The target is a bacterial HTH tetR-type domain-containing protein.

Target sequence: MKKDGRKLRSESTTDHILNTAIRIARKGNIDDMSFNSIAKEAKIGTRTIFRHFKDQETLQENLDIKLGEEFSSAFAKINIEDNLEKRIENLSTILIKLYSKNQNIIRWSLRNIWRDKNSRKNMFSWNKILRSYVYSILPEILEKKKPEREIIFECTSFIFFLRLKIVQSLSEDQIKEIFVLNTKKYLS

Starting minibinder sequence: MVNLFSLVFKKDPKKIKKEIGKTIDQIKKVIKKAAKGGGITKKQKRKLRSLSIILLLLLKAYKDVVSQ

This is the structural model for those sequences.
């Protein structure tokens, strides 16, 4: 606990745990996202973590909020008054940066989607929110038919990014070029 | 741009309702400016569409929280 003579915002135990989990995930091993590993890295007792997070689902919900703050702050940098081409470029740049920085956290969030309904429900919520951001930045998409709207959204997704990066071994610059090219093609 | 993640995941109906009100106020401002200008510009139409998308998500989030 930080010492001060007046209550000022300081890192809460909840925030400390979440920031520690984020740091562990960004180091590249999602298997280290256990409560024991987080407690060790955060230098707190495992009992303290359970007081704040009763299970991994609760931890994931709070990580989603924390990660969402980063996504929201990044999207806020896009000026919706810019012309279409500039908005496409800026959105693509921001998405690649967010996906690359947070690749392991997002992979961890998706780890159980094939087996667990709650994980799929979480993914559906993320997709709904991301679609709202993408459409609000590029409302021109609303003038397109459903297949075109779906392919634009799919071609700005984390799964598309990940496949291009891991399976097709493309650089982030090459992936950004693909995001820009595809979005321009369907909105022209 | 509003933090839609916080509003959807925290499920706080008071905060969602407050943001709905703010979004409606922004829409009203665009409509008022368009009326003063004798019509809607392309930029105003785009902004109105963007605000409408945000409003729809917020309304769905509010319904899900309160209908529980």
């Amino acid at each position: 606990m930080k010492k001060d003579g007046r209550k000022l915002r300081s890192e809460s135990t909840t925030d400390h745990i979440l920031n520690t989990a984020i740091r562990i995930a960004r180091k590249g091993n999602i298997d280290d996202m256990s409560f024991n590993s987080i407690a060790k890295e955060a230098k707190i007792g495992t009992r303290t973590i359970f007081r704040h997070f009763k299970d991994q689902e609760t931890l994931q919900e709070n990580l989603d909020i924390k990660l969402g703050e980063e996504f929201s702050s990044a999207f806020a940098k896009i000026n919706i008054e810019d012309n279409l081409e500039k908005r496409i470029e800026n959105l693509s740049t921001i998405l690649i940066k967010l996906y690359s920085k947070n690749q392991n956290i997002i992979r961890w969030s998706l780890r159980n989607i094939w087996r667990d309904k709650n994980s799929r429900k979480n993914m559906f919520s993320w997709n709904k929110i991301l679609r709202s951001y993408v459409y609000s930045i590029l409302p021109e998409i609303l003038e397109k038919k459903k297949p075109e709207r779906e392919i634009i959204f799919e071609c700005t997704s984390f799964i598309f990014f990940l496949r291009l990066k891991i399976v097709q071994s493309l650089s982030e610059d090459q992936i950004k070029e693909i995001f820009v090219l595809n979005t321009k093609k369907y909105l022209s | 741009m509003v933090n839609l993640f916080s509003l959807v995941f925290k499920k706080d109906p008071k905060k969602i309702k407050k943001e709905i009100g703010k979004t409606i106020d922004q829409i009203k401002k665009v409509i008022k400016k368009a009326a003063k200008g004798g019509g809607i510009t392309k930029k105003q139409k785009r902004k109105l569409r963007s605000l409408s998308i945000i409003l729809l998500l917020l309304l769905k989030a509010y319904k899900d929280v309160v209908s529980q």

All structures here are computed, so every effect on binding is a prediction rather than a measurement.

## Mutant 1: Leu4 and Phe5

Q: The binder's Leu4 rests on target Tyr133 and makes a backbone hydrogen bond to it, while Phe5 nestles among target Phe71, Trp126, Ile129 and Tyr133. What do Leu4Tyr and Phe5Asn do?

A: Predicted binding is much weaker, so the starting design remains the parent sequence. No reliable bound arrangement emerges. Polar asparagine may suit this greasy pocket poorly, or tyrosine may crowd its edge.

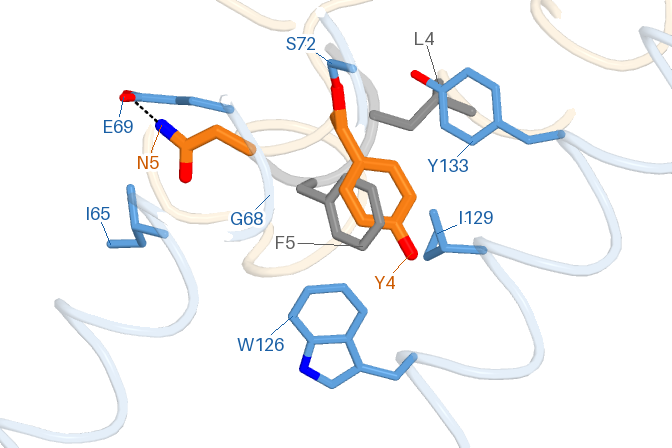
Phe5Asn and Leu4Tyr, with old side chains gray, new ones orange, and target residues including Trp126 and Tyr133 blue. These views use one predicted model apiece and draw its polar contacts as dashes; some don't hold up in repeat predictions, and the text doesn't count them.

## Mutant 2: Phe9 and Leu57

Q: Binder Phe9 touches a target patch including Ile65, Trp126 and Ile129, and Leu57 meets target Lys128, Ile129 and Ser132. How do Phe9Val and Leu57Thr fare?

A: They are expected to help, and both enter the parent sequence. Val9 touches target Glu61 and Ile65, while Thr57 hydrogen-bonds to target Ser132. Giving that serine a polar partner may explain the gain, though neither change is tested alone.

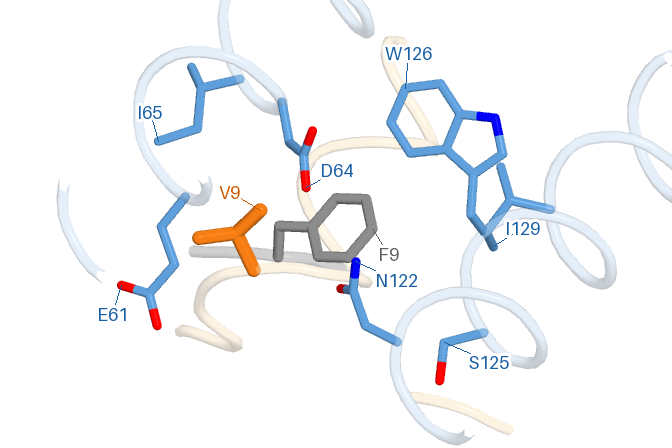
Phe9Val beside target Glu61, Ile65 and Trp126.

## Mutant 3: Val2, Leu4, Leu7 and Lys43

Q: Binder Val2 and Leu4 make backbone hydrogen bonds to target Tyr133, Leu4 and Leu7 touch target Ile129, and Lys43 meets target Glu81. What follows from Val2Ala, Leu4Lys, Leu7Ser and Lys43Arg?

A: This mutant is expected to be a much weaker binder and is dropped. Its placement is too uncertain to assign contacts. Plausibly, charged and polar side chains are poor replacements for leucines covering a hydrophobic surface.

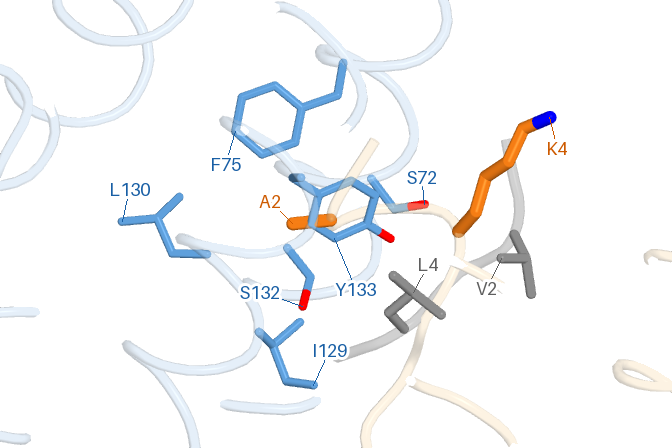
Leu4Lys and Val2Ala, overlaid on the parent's pose, near target Ile129 and Tyr133.

## Mutant 4: Phe5 and Ile53

Q: Binder Phe5 occupies the target's aromatic pocket, and Ile53 lies against target Ser132, Tyr135, Ser136 and Leu142. What happens with Phe5His and Ile53Asp?

A: The pair is expected to hurt badly, and the parent sequence stands. The mutant finds no convincing position on the target. Both changes add polarity, and stripping water from a charged aspartate beside target Leu142 would probably be costly.

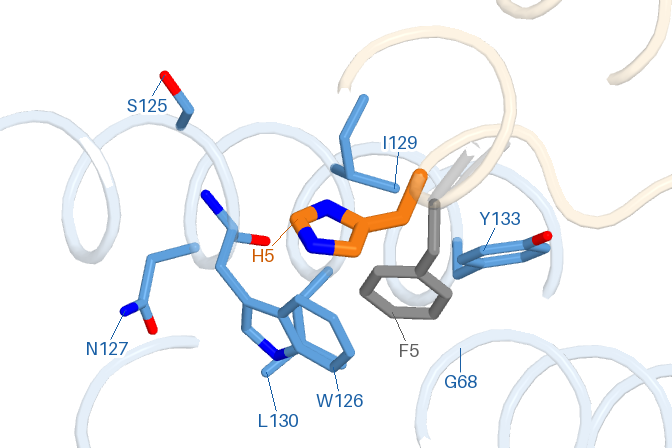
Phe5His, superimposed on the parent's pose, among target Trp126, Leu130 and Tyr133.

## Mutant 5: Phe5 and Ile53 again

Q: Suppose the same two binder residues, facing the same target patches, become larger. What do Phe5Trp and Ile53Tyr bring?

A: Predicted binding is much weaker, and neither is kept. Trp5 retains most pocket contacts but loses target Phe75 and Leu130, while Tyr53 loses target Ser136. The bigger rings may keep the binder from seating closely.

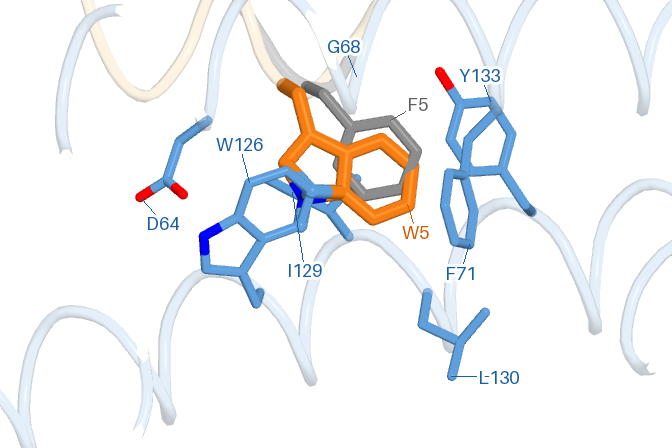
Phe5Trp among target Phe71, Trp126, Leu130 and Tyr133.

## Mutant 6: Val9 and Ser50

Q: Binder Val9 touches target Glu61 and Ile65. Ser50 touches target Ile80 and hydrogen-bonds to the backbone of target Ser136. What about Val9Ile with Ser50Ala?

A: These changes are expected to hurt, so the parent sequence stays. Ile9 reaches target Asp64, Ile65 and Trp126. Ala50 still meets target Ser136 but lacks the hydroxyl for the hydrogen bond, a possible cost that cannot be separated from the change at position 9.

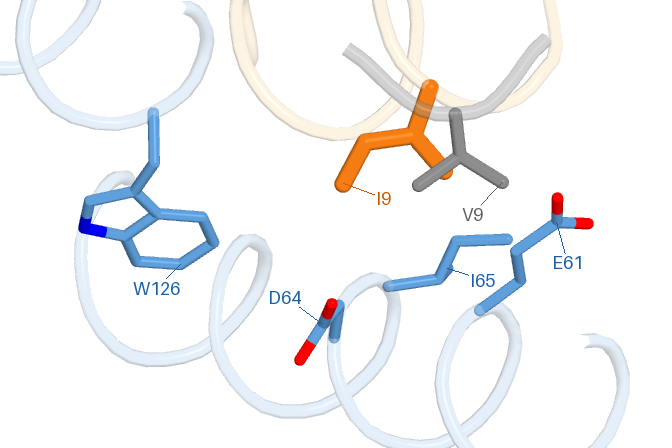
Val9Ile near target Glu61, Asp64, Ile65 and Trp126.

## Mutant 7: Met1 and Leu4

Q: Binder Met1 lies on target Ala76 and Tyr133, and Leu4 on target Ile129 and Tyr133. How does the design respond to Met1Asn and Leu4Val?

A: It is expected to be a far weaker binder, and both changes are discarded. Asn1 only grazes target Ala76, whereas Val4 keeps leucine's partners. Losing methionine's hydrophobic reach may matter, as may valine's poorer fit in a helix.

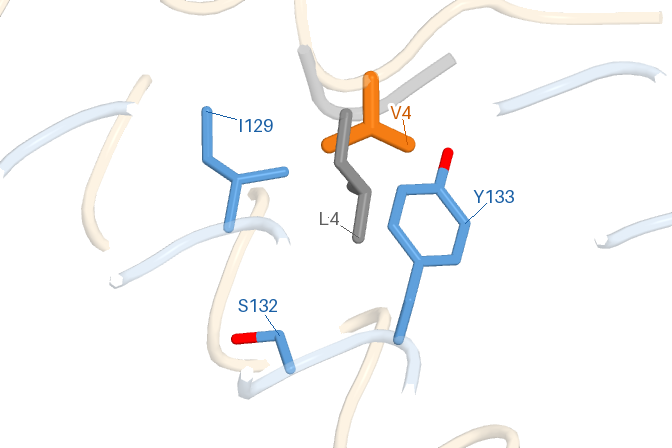
Leu4Val beside target Ile129, Ser132 and Tyr133.

## Mutant 8: The N-terminus

Q: Binder Met1, Val2 and Leu4 all engage target Tyr133, while Asn3 touches target Ser72. What comes of Met1Tyr, Val2Gln, Asn3Phe and Leu4Ile?

A: Predicted binding is far weaker, leaving the parent sequence unchanged. There is no dependable complex to inspect. The added rings might disturb how this segment lies along the target, but no single change can be blamed.

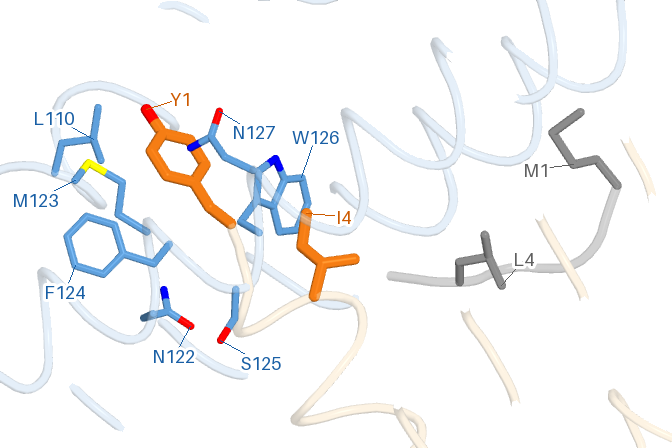
Met1Tyr and Leu4Ile, laid over the parent's pose, with target Asn122, Ser125 and Trp126.

## Mutant 9: Val2 and Val9

Q: Binder Val2 makes a backbone hydrogen bond to target Tyr133, and Val9 meets target Glu61 and Ile65. Which way do Val2Pro and Val9Phe move things?

A: Predicted binding is stronger, and both join the parent sequence. Pro2 keeps the hydrogen bond, and the restored Phe9 contacts target Asp64, Trp126 and Ile129. Proline may steady the loop while the ring covers hydrophobic surface. The parent sequence now differs from the start only by Val2Pro and Leu57Thr, so the predicted gain so far belongs to that pair.

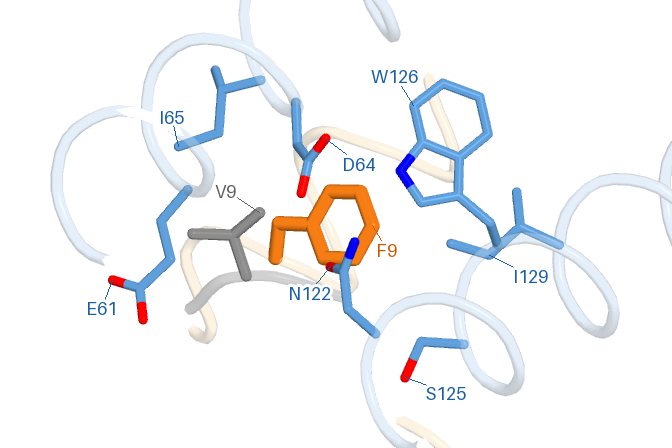
Val9Phe near target Asp64, Trp126 and Ile129.

## Mutant 10: Lys42 and Ile53

Q: Binder Lys42 has no lasting contact with the target, whereas Ile53 sits on target Ser132, Tyr135, Ser136 and Leu142. What is the effect of Lys42Pro and Ile53Ala?

A: The pair is expected to hurt and is set aside. Ala53 touches target Tyr135 and makes a backbone hydrogen bond to target Ser132, but loses the other partners. Alanine may be too short, and proline may also disturb the binder's third helix.

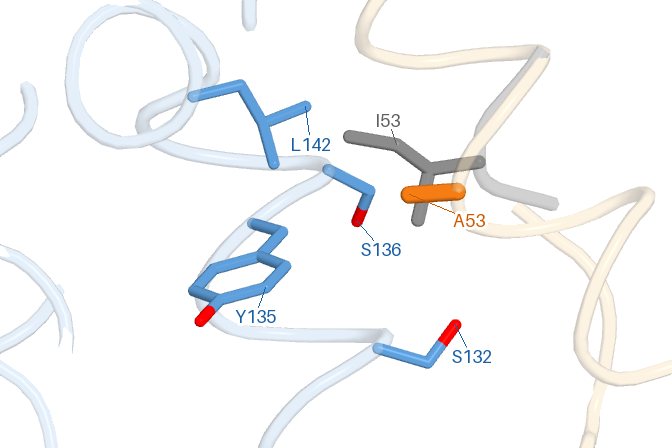
Ile53Ala facing target Ser132, Tyr135, Ser136 and Leu142.

## Mutant 11: Pro2, Phe9, Arg49 and Ile53

Q: Binder Pro2 bonds through the backbone to target Tyr133, Phe9 touches target Trp126, Arg49 forms a salt bridge with target Glu143, and Ile53 reaches target Leu142. How do Pro2Val, Phe9Lys, Arg49Thr and Ile53Ser turn out?

A: The result is expected to be a much weaker binder and is not carried forward. Lys9 gains hydrogen bonds to target Asn122, but Thr49 loses the salt bridge and Ser53 only skims the surface. The new bonds apparently cannot repay the combined losses.

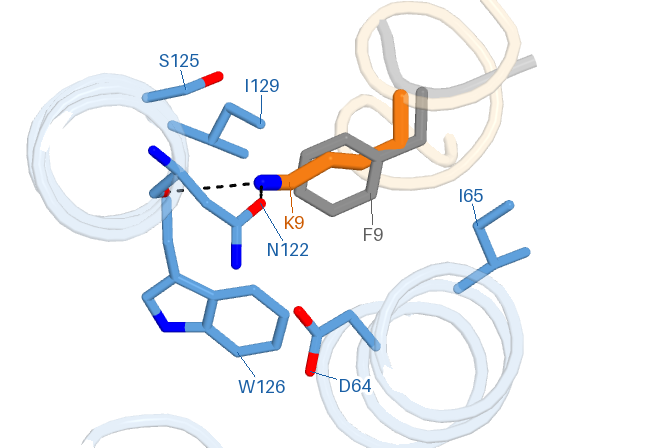
Phe9Lys beside target Asp64, Asn122 and Trp126.

## Mutant 12: Leu4 and Arg46

Q: Binder Leu4 rests on target Tyr133. Arg46 hydrogen-bonds to the backbone of target Ile80 and touches target Pro139 and Arg87, despite the latter's like charge. What do Leu4Val and Arg46Lys do?

A: They are expected to hurt greatly, and the parent sequence is retained. Lys46 loses arginine's hydrogen bond and packing yet stays near target Arg87, perhaps leaving repulsion without compensation. Val4 keeps its hold on target Tyr133, but it also appears in mutant 7 and may share the blame.

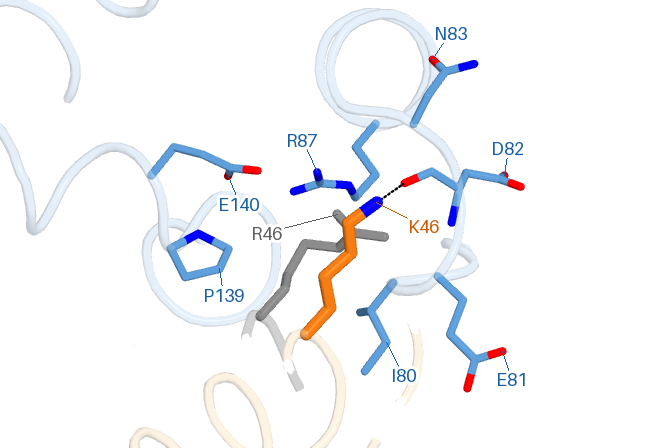
Arg46Lys near target Ile80, Arg87 and Pro139.

## Mutant 13: Arg49 and Ser50

Q: Binder Arg49 pairs with target Glu143, and Ser50 hydrogen-bonds to the backbone of target Ser136. Where do Arg49Thr and Ser50Phe lead?

A: Predicted binding is much weaker, so neither is adopted. Both polar links vanish. Phe50 lies against target Ile80 and Ser136, while binder Arg46 loses its packing, suggesting that the ring also displaces a neighbor.

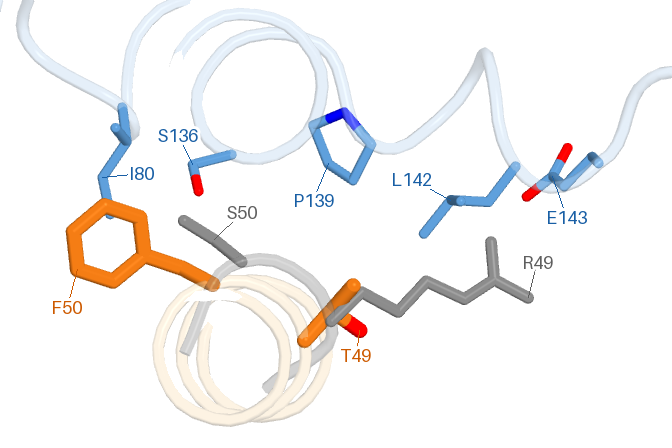
Ser50Phe and Arg49Thr with target Ile80, Ser136, Pro139 and Glu143.

## Mutant 14: Phe5, Ile40, Lys43 and Ile53

Q: Binder Phe5 fills the aromatic pocket, Ile40 has no consistent target partner, Lys43 brushes target Glu81, and Ile53 covers the patch around target Tyr135 and Leu142. What happens with Phe5Ala, Ile40Leu, Lys43Leu and Ile53Val?

A: This mutant is expected to be a stronger binder and becomes the parent sequence. Ala5 touches only target Trp126, Leu40 remains without a partner, Leu43 settles against target Glu81, and Val53 keeps isoleucine's contacts. Binder Asn3 shifts to target Gly68 and Glu69, and Leu4 gains target Ile129. A small residue at position 5 may let this segment reseat, but the contacts do not clearly explain the gain.

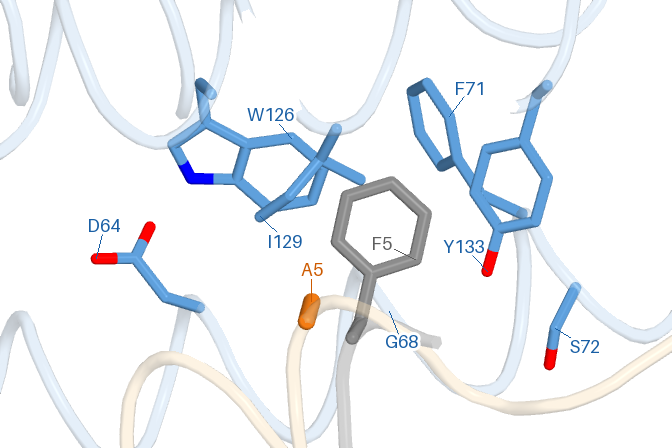
Phe5Ala among target Gly68, Phe71, Trp126 and Tyr133.

## Mutant 15: Asn3 and Arg46

Q: Binder Asn3 touches target Gly68 and Glu69. Arg46 now hydrogen-bonds to the backbones of target Ile80 and Asp82 and forms a salt bridge with target Glu140. What do Asn3Tyr and Arg46Met bring?

A: Predicted binding is weaker, and the parent sequence stays. Met46 touches target Pro139 and Glu140 but cannot make arginine's polar links. Tyr3 moves to target Ser72, Ser73 and Ala76, and binder Pro2 loses its hydrogen bond. Either disturbance could contribute.

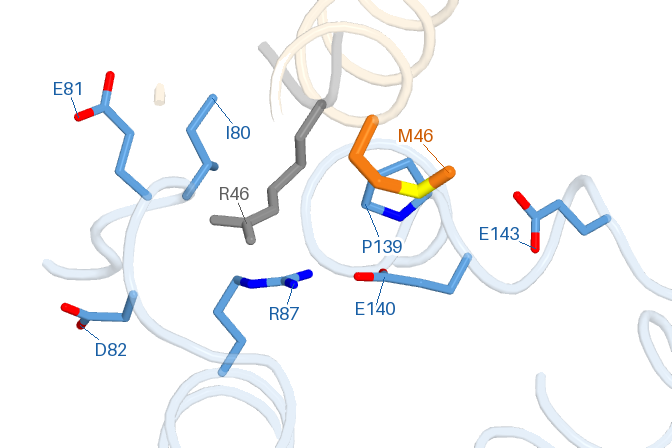
Arg46Met near target Ile80, Asp82, Pro139 and Glu140.

## What the predictions favor

The best design is mutant 14, which carries Val2Pro, Phe5Ala, Ile40Leu, Lys43Leu, Ile53Val and Leu57Thr. Its predicted binding is much stronger than the starting design's.

Final sequence: MPNLASLVFKKDPKKIKKEIGKTIDQIKKVIKKAAKGGGLTKLQKRKLRSLSVILLTLLKAYKDVVSQ

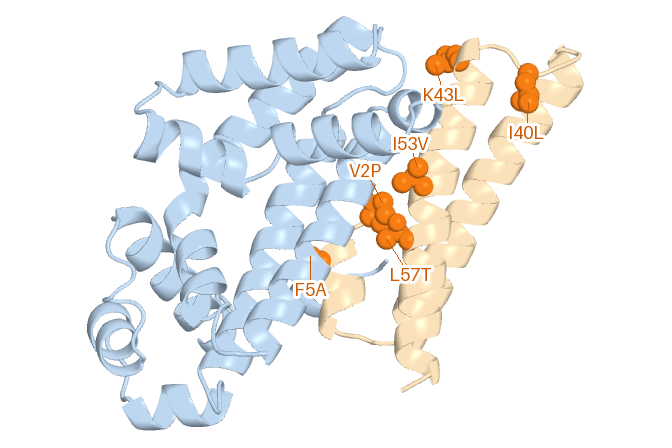
The final complex, with the target pale blue, the binder pale orange, and side chains that differ from the start as orange spheres.

Near the binder's N-terminus, the predictions favor hydrophobic cover for target Trp126, Ile129 and Tyr133, supplied by binder Met1, Leu4, Val8 and Phe9, with backbone hydrogen bonds from Pro2 and Leu4. Position 5 accommodates phenylalanine or, alongside other changes, alanine. Mutants with asparagine, histidine or tryptophan there fare poorly.

Along the binder's third helix, they favor Arg46 for the target's Ile80 loop and Glu140, Arg49 for target Glu143, and the small hydroxyl side chains of Ser50 and Thr57 for target Ser136 and Ser132. Binder position 53 suits a branched hydrophobic residue, valine or isoleucine.

The predictions discourage replacing Leu4, removing those polar links, or making position 53 tiny, polar or bulky. Because every mutant combines changes, these preferences for individual positions remain inferences.